# An antibody Fv against a glyoxalase-like domain protein

Target, a glyoxalase-like domain protein: MELGNFSVSLSVKDLHASIKFYETLGFRQVSGDVTQNWIVLSNGNARIGLFQGMFEGNMMTFNPKWDEQKNTTAGTDVREIAQALEDAGYTLLQSLQAEGEEGPAYFMVKDLDGNVLLFDQHV

Starting Fv, heavy and light variable domains: VH: QVQLVQSGAEVKKPGASVKVSCKGSGYDYDGLFIHWVRQAPGQRLEWIGEIYLSTSITKYNQKFKGRVTLTVDISASTAYMELSSLRSEDTAVYYCARSFLIYGFQIWGQGTLVTVSS VL: DVVMTQSPLSLPVTPGEPASISCRSSQSLLKDDTYTFLNWYLQKPGQSPQLLIYGVSTRGSGVPDRFSGSGSGTDFTLKISRVEAEDVGVYYCMQNLEAPYTFGQGTKVEIK

Structure prediction before any mutation:
Amino acid sequence: MELGNFSVSLSVKDLHASIKFYETLGFRQVSGDVTQNWIVLSNGNARIGLFQGMFEGNMMTFNPKWDEQKNTTAGTDVREIAQALEDAGYTLLQSLQAEGEEGPAYFMVKDLDGNVLLFDQHV
Amino acid sequence: QVQLVQSGAEVKKPGASVKVSCKGSGYDYDGLFIHWVRQAPGQRLEWIGEIYLSTSITKYNQKFKGRVTLTVDISASTAYMELSSLRSEDTAVYYCARSFLIYGFQIWGQGTLVTVSS
Amino acid sequence: DVVMTQSPLSLPVTPGEPASISCRSSQSLLKDDTYTFLNWYLQKPGQSPQLLIYGVSTRGSGVPDRFSGSGSGTDFTLKISRVEAEDVGVYYCMQNLEAPYTFGQGTKVEIK
């Protein structure tokens, strides 16, 4: 089972201070807007989102059928990933949202320790 | 200050359409939704629908399905709500609001007054 | 549709005193035993709504700690431990478990 591209969204208390911390590690802004309380930073293949005041905790995001450059890849469709979790007896936090049998779709689930996962297929 | 900037007030006749814009930034990041909510004079807030910005997947309040269309222009970081076949009871302030997934509508636009009168 | 019912609909307050607003949903807002889809907003006079609380009890960014939320299942409460003059406005609960997302009638809080 291939889950696609991976990224992390981090909740932070002080966005400016956190930006300085990650810039020390060689991260640079690639998107976002500090005046809107969020920013995306990158250091090579490491990509993180920093969000002030939008949620508690941290979130893992997977993009099925994408690689780290957003090229379409052969991989497990998000609908199959959701079905595998449900077949194993897990309940989705937000059930699969799609407009068709193929193409873009997403769902959310928590792991057993409450960590939030977003599976967000764009293709 | 963090905000969404909406287009200006509109005066329309019954049967016309209106298209309200909602400009923000970074609409291409995963997990961001724009919701549309209206408030008629003296009434409660009423949710119209949502659009998932990265994929354009929409969900509508069935009350408005068939008359409302939500779209997004990612490159312009602008979401749109178009409401057709306007009636006098569509007179309201229309808000856009942004959420990160399920975690509430954190950022609201300033509102757009749409007045429908003969 | 999930019906959200608030009480009271009008709440005159004296600054410095506590205030409490109730919200009831027509069905449970708890999903997967881990998240409850109940939110609170304040609309101050002439302004857009602003988020106060999401997930029953989590304060939005910049929201003073005098605001607290509690409840479970179908019955929810927003409390203001000491009301300040800038707290006047209409308070709304909202559910985002099922579309259409629905708001309560609003509770108008004003200085008496």
């Amino acid at each position: 089972m291939e889950l696609g591209n991976f990224s992390v969204s981090l909740s932070v208390k002080d966005l400016h201070a956190s930006i300085k911390f990650y810039e020390t590690l060689g991260f640079r802004q690639v998107s976002g807007d500090v005046t809107q309380n969020w920013i995306v930073l990158s250091n090579g293949n490491a990509r993180i989102g920093l969000f002030q005041g939008m949620f508690e905790g941290n979130m893992m995001t997977f993009n099925p059928k994408w690689d780290e450059q957003k090229n379409t890849t052969a991989g497990t469709d998000v609908r199959e990933i959701a079905q595998a979790l449900e077949d194993a007896g897990y309940t989705l936090l937000q059930s699969l949202q799609a407009e068709g049998e193929e193409g873009p779709a997403y769902f959310m689930v928590k792991d057993l320790d409450g960590n939030v996962l977003l599976f967000d297929q764009h293709v | 200050q963090v905000q969404l900037v909406q287009s200006g007030a509109e005066v329309k006749k019954p049967g016309a359409s209106v298209k309200v814009s909602c400009k923000g930034s970074g609409y291409d990041y995963d997990g961001l939704f724009i919701h549309w909510v209206r408030q008629a004079p003296g009434q409660r807030l009423e949710w119209i629908g949502e659009i998932y910005l990265s994929t354009s997947i929409t969900k509508y309040n069935q009350k408005f399905k068939g008359r409302v269309t939500l779209t997004v222009d990612i490159s312009a970081s602008t979401a749109y709500m178009e409401l057709s076949s306007l009636r006098s009871e569509d007179t309201a302030v229309y808000y856009c609001a942004r959420s990160f997934l399920i975690y509430g509508f954190q950022i609201w636009g300033q509102g757009t007054l749409v007045t429908v009168s003969s | 549709d999930v019906v959200m019912t608030q009480s009271p609909l009008s709440l005159p307050v004296t600054p410095g005193e506590p205030a409490s607003i109730s919200c009831r949903s027509s069905q449970s807002l708890l999903k997967d035993d881990t998240y409850t889809f109940l939110n609170w907003y304040l609309q101050k006079p002439g302004q857009s709504p602003q988020l106060l609380i999401y997930g029953v009890s989590t304060r939005g960014s910049g929201v003073p700690d005098r605001f607290s939320g509690s409840g479970s299942g179908t019955d929810f409460t927003l409390k203001i431990s000491r009301v300040e003059a800038e707290d006047v406005g209409v308070y709304y609960c909202m559910q985002n478990l099922e579309a259409p997302y629905t708001f309560g009638q609003g509770t108008k809080v004003e200085i008496k």

The site is a largely hydrophobic stretch of the target's strands and neighbouring loops. From CDR-H3, heavy F100, L101, I102 and Y103 cover target F51, M54, F55, M59, L93, M108 and L118. Heavy Y29 of CDR-H1 lies against target W38, V40 and F51, while CDR-H2 meets target E99, P104, Y106, D120 and H122. The light chain reaches target T91, L93 and K110 through CDR-L1, and target G53 and E56 through CDR-L2.

All structures and effects on binding described here are computed, not measured. Residues are numbered sequentially along each chain, not by an antibody convention. Each variant is made from, and compared with, the working design, meaning the best so far.

## Facing the target's strands

Heavy E50L is predicted to preserve affinity. This CDR-H2 glutamate only grazes target Y106, and the leucine makes no lasting contact with the target. The charge apparently contributes little, and the hydrophobic replacement finds nothing to cover. The starting Fv remains the working design.

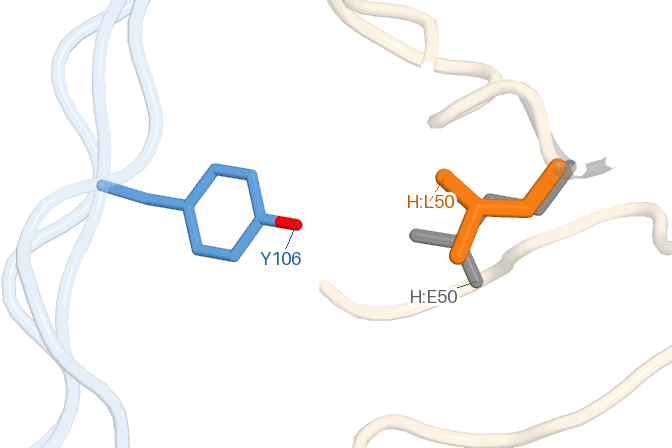
Heavy E50L beside target Y106, with the old side chain in gray, the new one in orange and the target's residues in blue. These views use one predicted model apiece and draw its polar contacts as dashes; the text follows the consensus of the predictions, so the two can differ.

Heavy S54Y + light T34Y is expected to weaken binding and is set aside. Heavy S54 in CDR-H2 brushes target D120 and H122, and light T34 in CDR-L1 makes a backbone hydrogen bond to target K110. With both tyrosines present, the Fv cannot be placed reliably, so their contacts are unknown. One or both rings may be too bulky, but neither can be blamed alone.

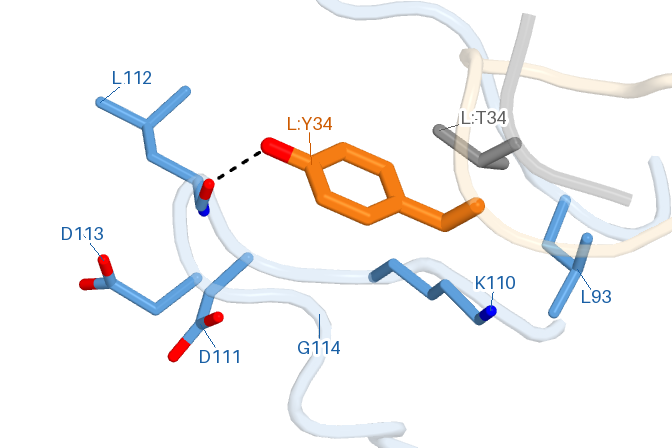
Light T34Y with target L93, K110 and the stretch from D111 to G114.

For heavy G31W + heavy I102W, the predicted effect on binding is unfavorable. Heavy G31 in CDR-H1 sits just within reach of target L118 and D120, while heavy I102 rests on target L93 and M108. This variant also lacks a trustworthy bound arrangement. Tryptophan is hydrophobic, but it plausibly needs more room than at least one of these positions offers. Neither edit is kept.

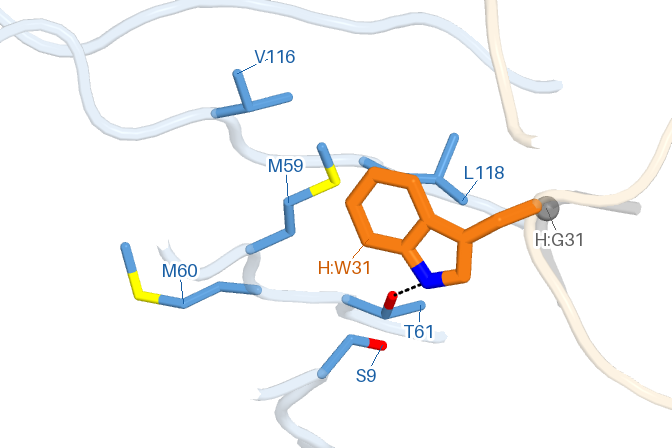
Heavy G31W with target S9, M59, M60, T61, V116 and L118.

## Along the target's loops

In the modelled complex, the light T58N variant binds about as favorably as the working design. The CDR-L2 threonine leans on target E56, whereas asparagine only skims it. Elsewhere, heavy I57 picks up contact with target A105. These shifts may be minor or may offset each other, and the threonine stays.

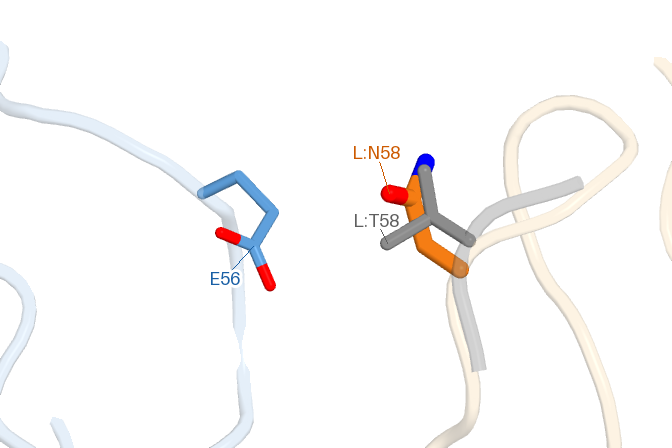
Light T58N beside target E56.

With heavy R98Y in place, predicted binding stays level. The arginine, at the base of CDR-H3, hydrogen-bonds to target Q36. Tyrosine also bonds to that glutamine and lays its ring against it. A neutral amide needs no charged partner, which may explain the tolerance. The added contact brings no evident gain, and the edit is not adopted.

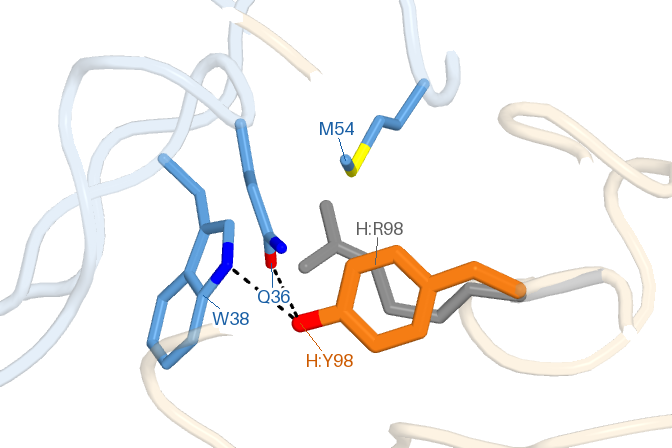
Heavy R98Y with target Q36, W38 and M54.

With heavy S54L + light D32N, computed affinity stays about where it was. The leucine settles against target H122, which serine only approached. In CDR-L1, the asparagine keeps the aspartate's contact with target T91 and adds a hydrogen bond to its backbone, consistent with an amide's ability to donate one. The closer contacts do not translate into an advantage, so the working design is unchanged.

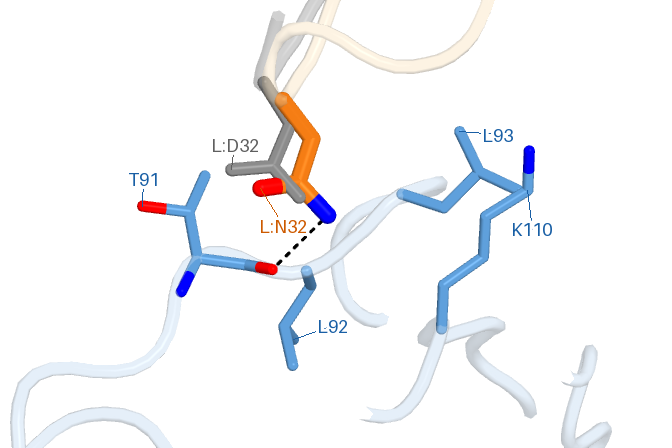
Light D32N with target T91, L92, L93 and K110.

Heavy Y103M is predicted to be affinity-preserving. Methionine lies against target F55 as the tyrosine does, suggesting that this CDR-H3 position needs nonpolar surface more than a ring. Over in CDR-H2, heavy S54 gains a hydrogen bond to target D120, while heavy T55 loses contact with target H122 and heavy T58 loses a hydrogen bond to target E99. The tyrosine is retained.

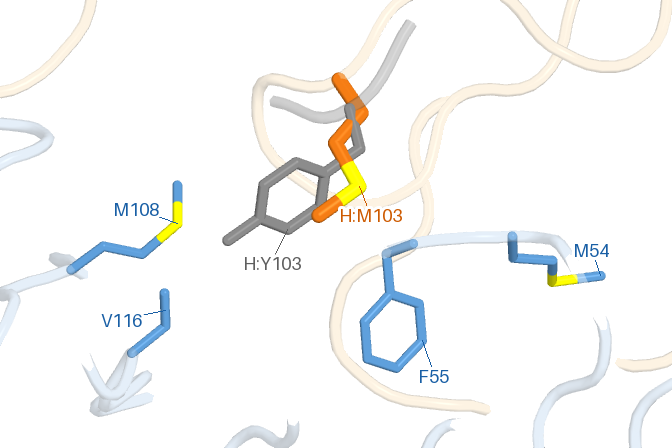
Heavy Y103M with target M54, F55, M108 and V116.

Heavy R98H is expected to leave binding much as it is. Histidine gives up the hydrogen bond to target Q36 and makes only glancing contact with target Q36, W38 and M54. New hydrogen bonds link heavy D28 to target S31, and heavy S54 to target D120 and H122. Meanwhile heavy T55 and I57 draw away from target H122 and P104, respectively, and heavy T58 loses a hydrogen bond to target E99. Taken with the tyrosine variant, this suggests that the arginine is replaceable, though it stays in the working design.

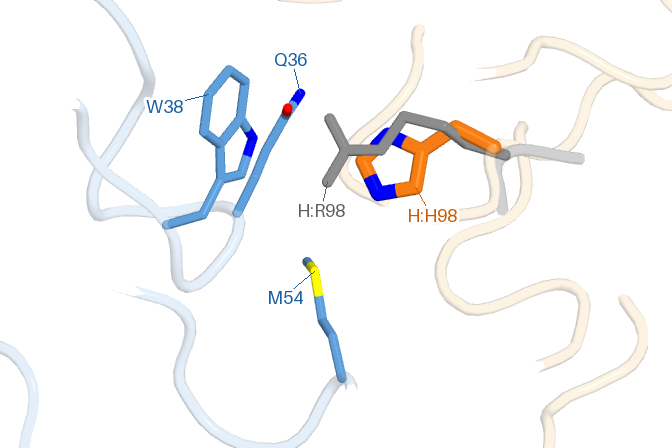
Heavy R98H with target Q36, W38 and M54.

## CDR-H2 and the target's acidic residues

For heavy Y52K, the predicted effect on binding is favorable. The tyrosine lies against target Y106 and D120 and hydrogen-bonds to the aspartate. Lysine keeps the contact with target Y106 and forms a salt bridge with D120, while heavy S54 gains a hydrogen bond to target H122. Lysine suits both neighbours, with an aliphatic stem for the ring and a charged tip for the carboxylate. That charge may be especially useful because heavy D30, also negative, sits close to target D120. This variant becomes the working design.

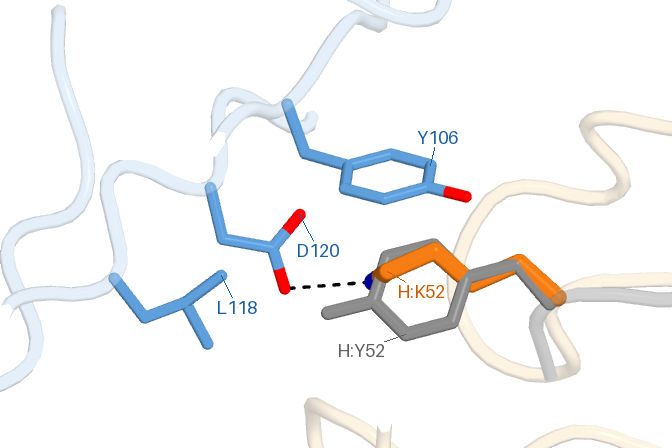
Heavy Y52K with target Y106, L118 and D120.

As modelled, heavy T58V + heavy Y103H binds less favorably than the new working design. Valine keeps the backbone hydrogen bond to target E99 but lacks the hydroxyl for threonine's side-chain bond. Histidine still meets target F55, although it is more polar than the tolerated methionine. Either edit could be responsible, and both are dropped. The bond to target E99 also disappeared in earlier variants without a net penalty, so its loss is an incomplete explanation.

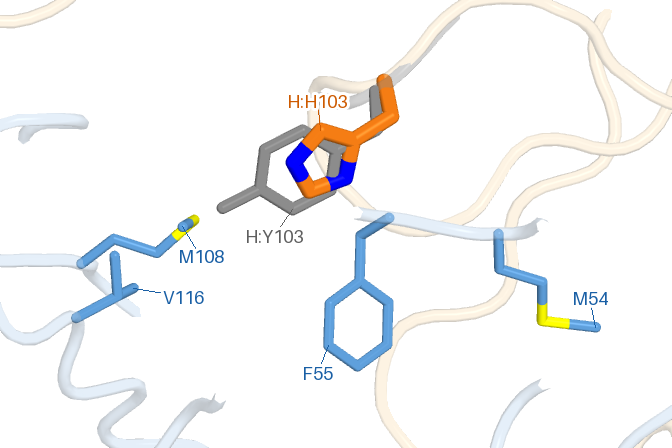
Heavy Y103H with target M54, F55, M108 and V116.

## The hydrophobic surface beneath CDR-H1 and CDR-H3

With heavy Y29F in place, predicted binding holds level. Removing the hydroxyl removes the hydrogen bond to target S9. The ring stays against target W38 and F51 but leaves V40, and heavy F100 loses contact with target M59. The aromatic contacts seem to matter more here than the hydrogen bond. The working design keeps its tyrosine.

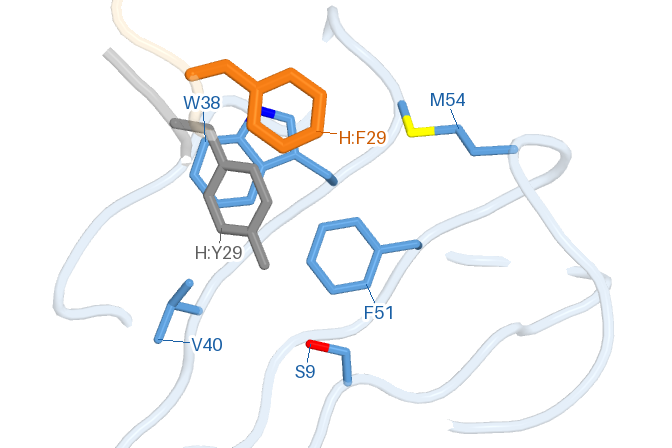
Heavy Y29F with target S9, W38, V40, F51 and M54.

With heavy L32F, computed affinity rises. This CDR-H1 leucine hardly reaches target W38, whereas phenylalanine sits against both target W38 and M54. An aromatic ring is a good partner for indole and for methionine's sulfur, and it probably fills space that leucine left open. The gain comes despite the loss of a hydrogen bond from light Y54 to the backbone of target E56. The edit joins heavy Y52K in the working design.

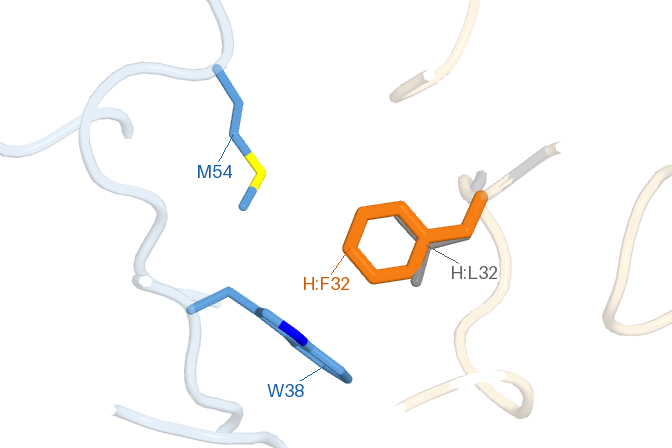
Heavy L32F with target W38 and M54.

Heavy L101I is predicted to lower affinity. In CDR-H3, leucine spans target M59, M108 and L118, while isoleucine keeps the methionines but misses L118. Contacts also lapse between heavy D30 and target H122 and between heavy T55 and target P104, as does the hydrogen bond from heavy K59 to target Q97. Since the side chains are isomers, shape is the likely cause: branching nearer the backbone may alter how the loop sits. Leucine stays.

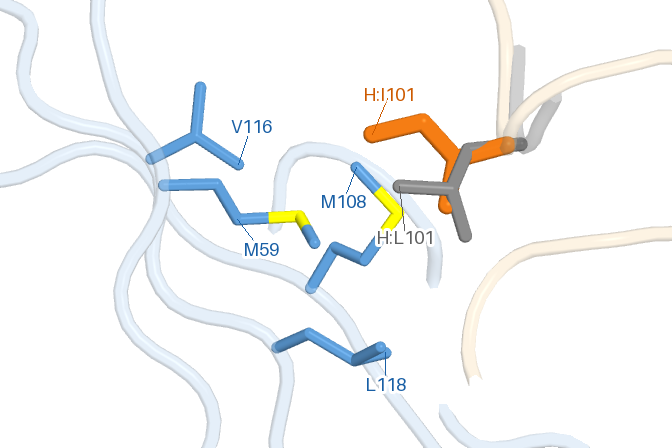
Heavy L101I with target M59, M108, V116 and L118.

Heavy F33L + light V56L is expected to strengthen binding. In CDR-H1, the phenylalanine rests on target Y106, which leucine only brushes. Light position 56, in CDR-L2, has no persistent target contact with either side chain. Elsewhere, heavy I102 gains contact with target Q94 and heavy Y103 with target M108, while target H122 loses its packing with heavy D30 and its hydrogen bond with heavy S54. The edited residues' own contacts do not explain the gain. CDR-H3 may settle better, but neither edit can be credited alone, and both are carried forward.

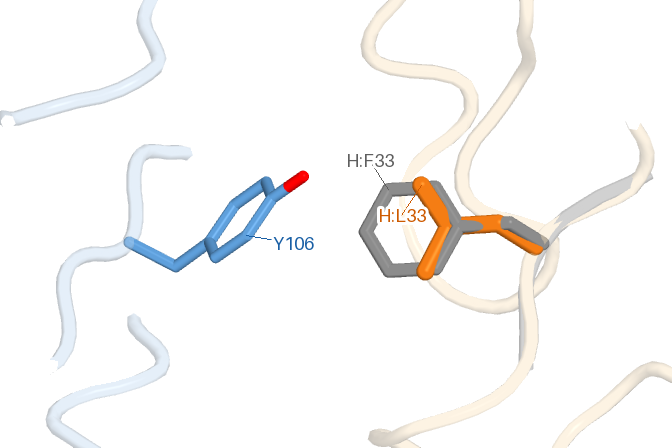
Heavy F33L beside target Y106.

## The whole interface

The best design overall carries heavy L32F + heavy F33L + heavy Y52K + light V56L. It is predicted to bind far better than the starting Fv, and its interface is modelled with confidence.

Final Fv: VH: QVQLVQSGAEVKKPGASVKVSCKGSGYDYDGFLIHWVRQAPGQRLEWIGEIKLSTSITKYNQKFKGRVTLTVDISASTAYMELSSLRSEDTAVYYCARSFLIYGFQIWGQGTLVTVSS VL: DVVMTQSPLSLPVTPGEPASISCRSSQSLLKDDTYTFLNWYLQKPGQSPQLLIYGLSTRGSGVPDRFSGSGSGTDFTLKISRVEAEDVGVYYCMQNLEAPYTFGQGTKVEIK

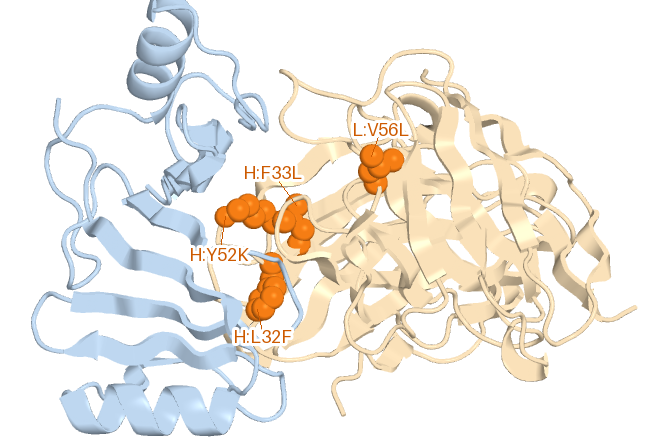
The final complex, with the target in pale blue, the binder in pale orange and the side chains that differ from the start as orange spheres.

The predictions favor a closely fitted hydrophobic core, with heavy F100 to Y103 covering the target around F55, M59, L93, M108 and L118. Heavy 101 prefers leucine to isoleucine, while heavy 103 accepts tyrosine or methionine. Target W38 is well served by aromatic rings at heavy 29 and 32, and target D120 by a lysine at heavy 52. Leucines at heavy 33 and light 56 are supported only as a pair. Heavy 50, heavy 98 and light 58 tolerate the replacements tried, without predicted benefit.

The paired edits to avoid are tyrosines at heavy 54 and light 34, tryptophans at heavy 31 and 102, and valine at heavy 58 with histidine at heavy 103. Overall, the predictions favor matching the target's shape and charge over simply adding bulk or hydrogen bonds.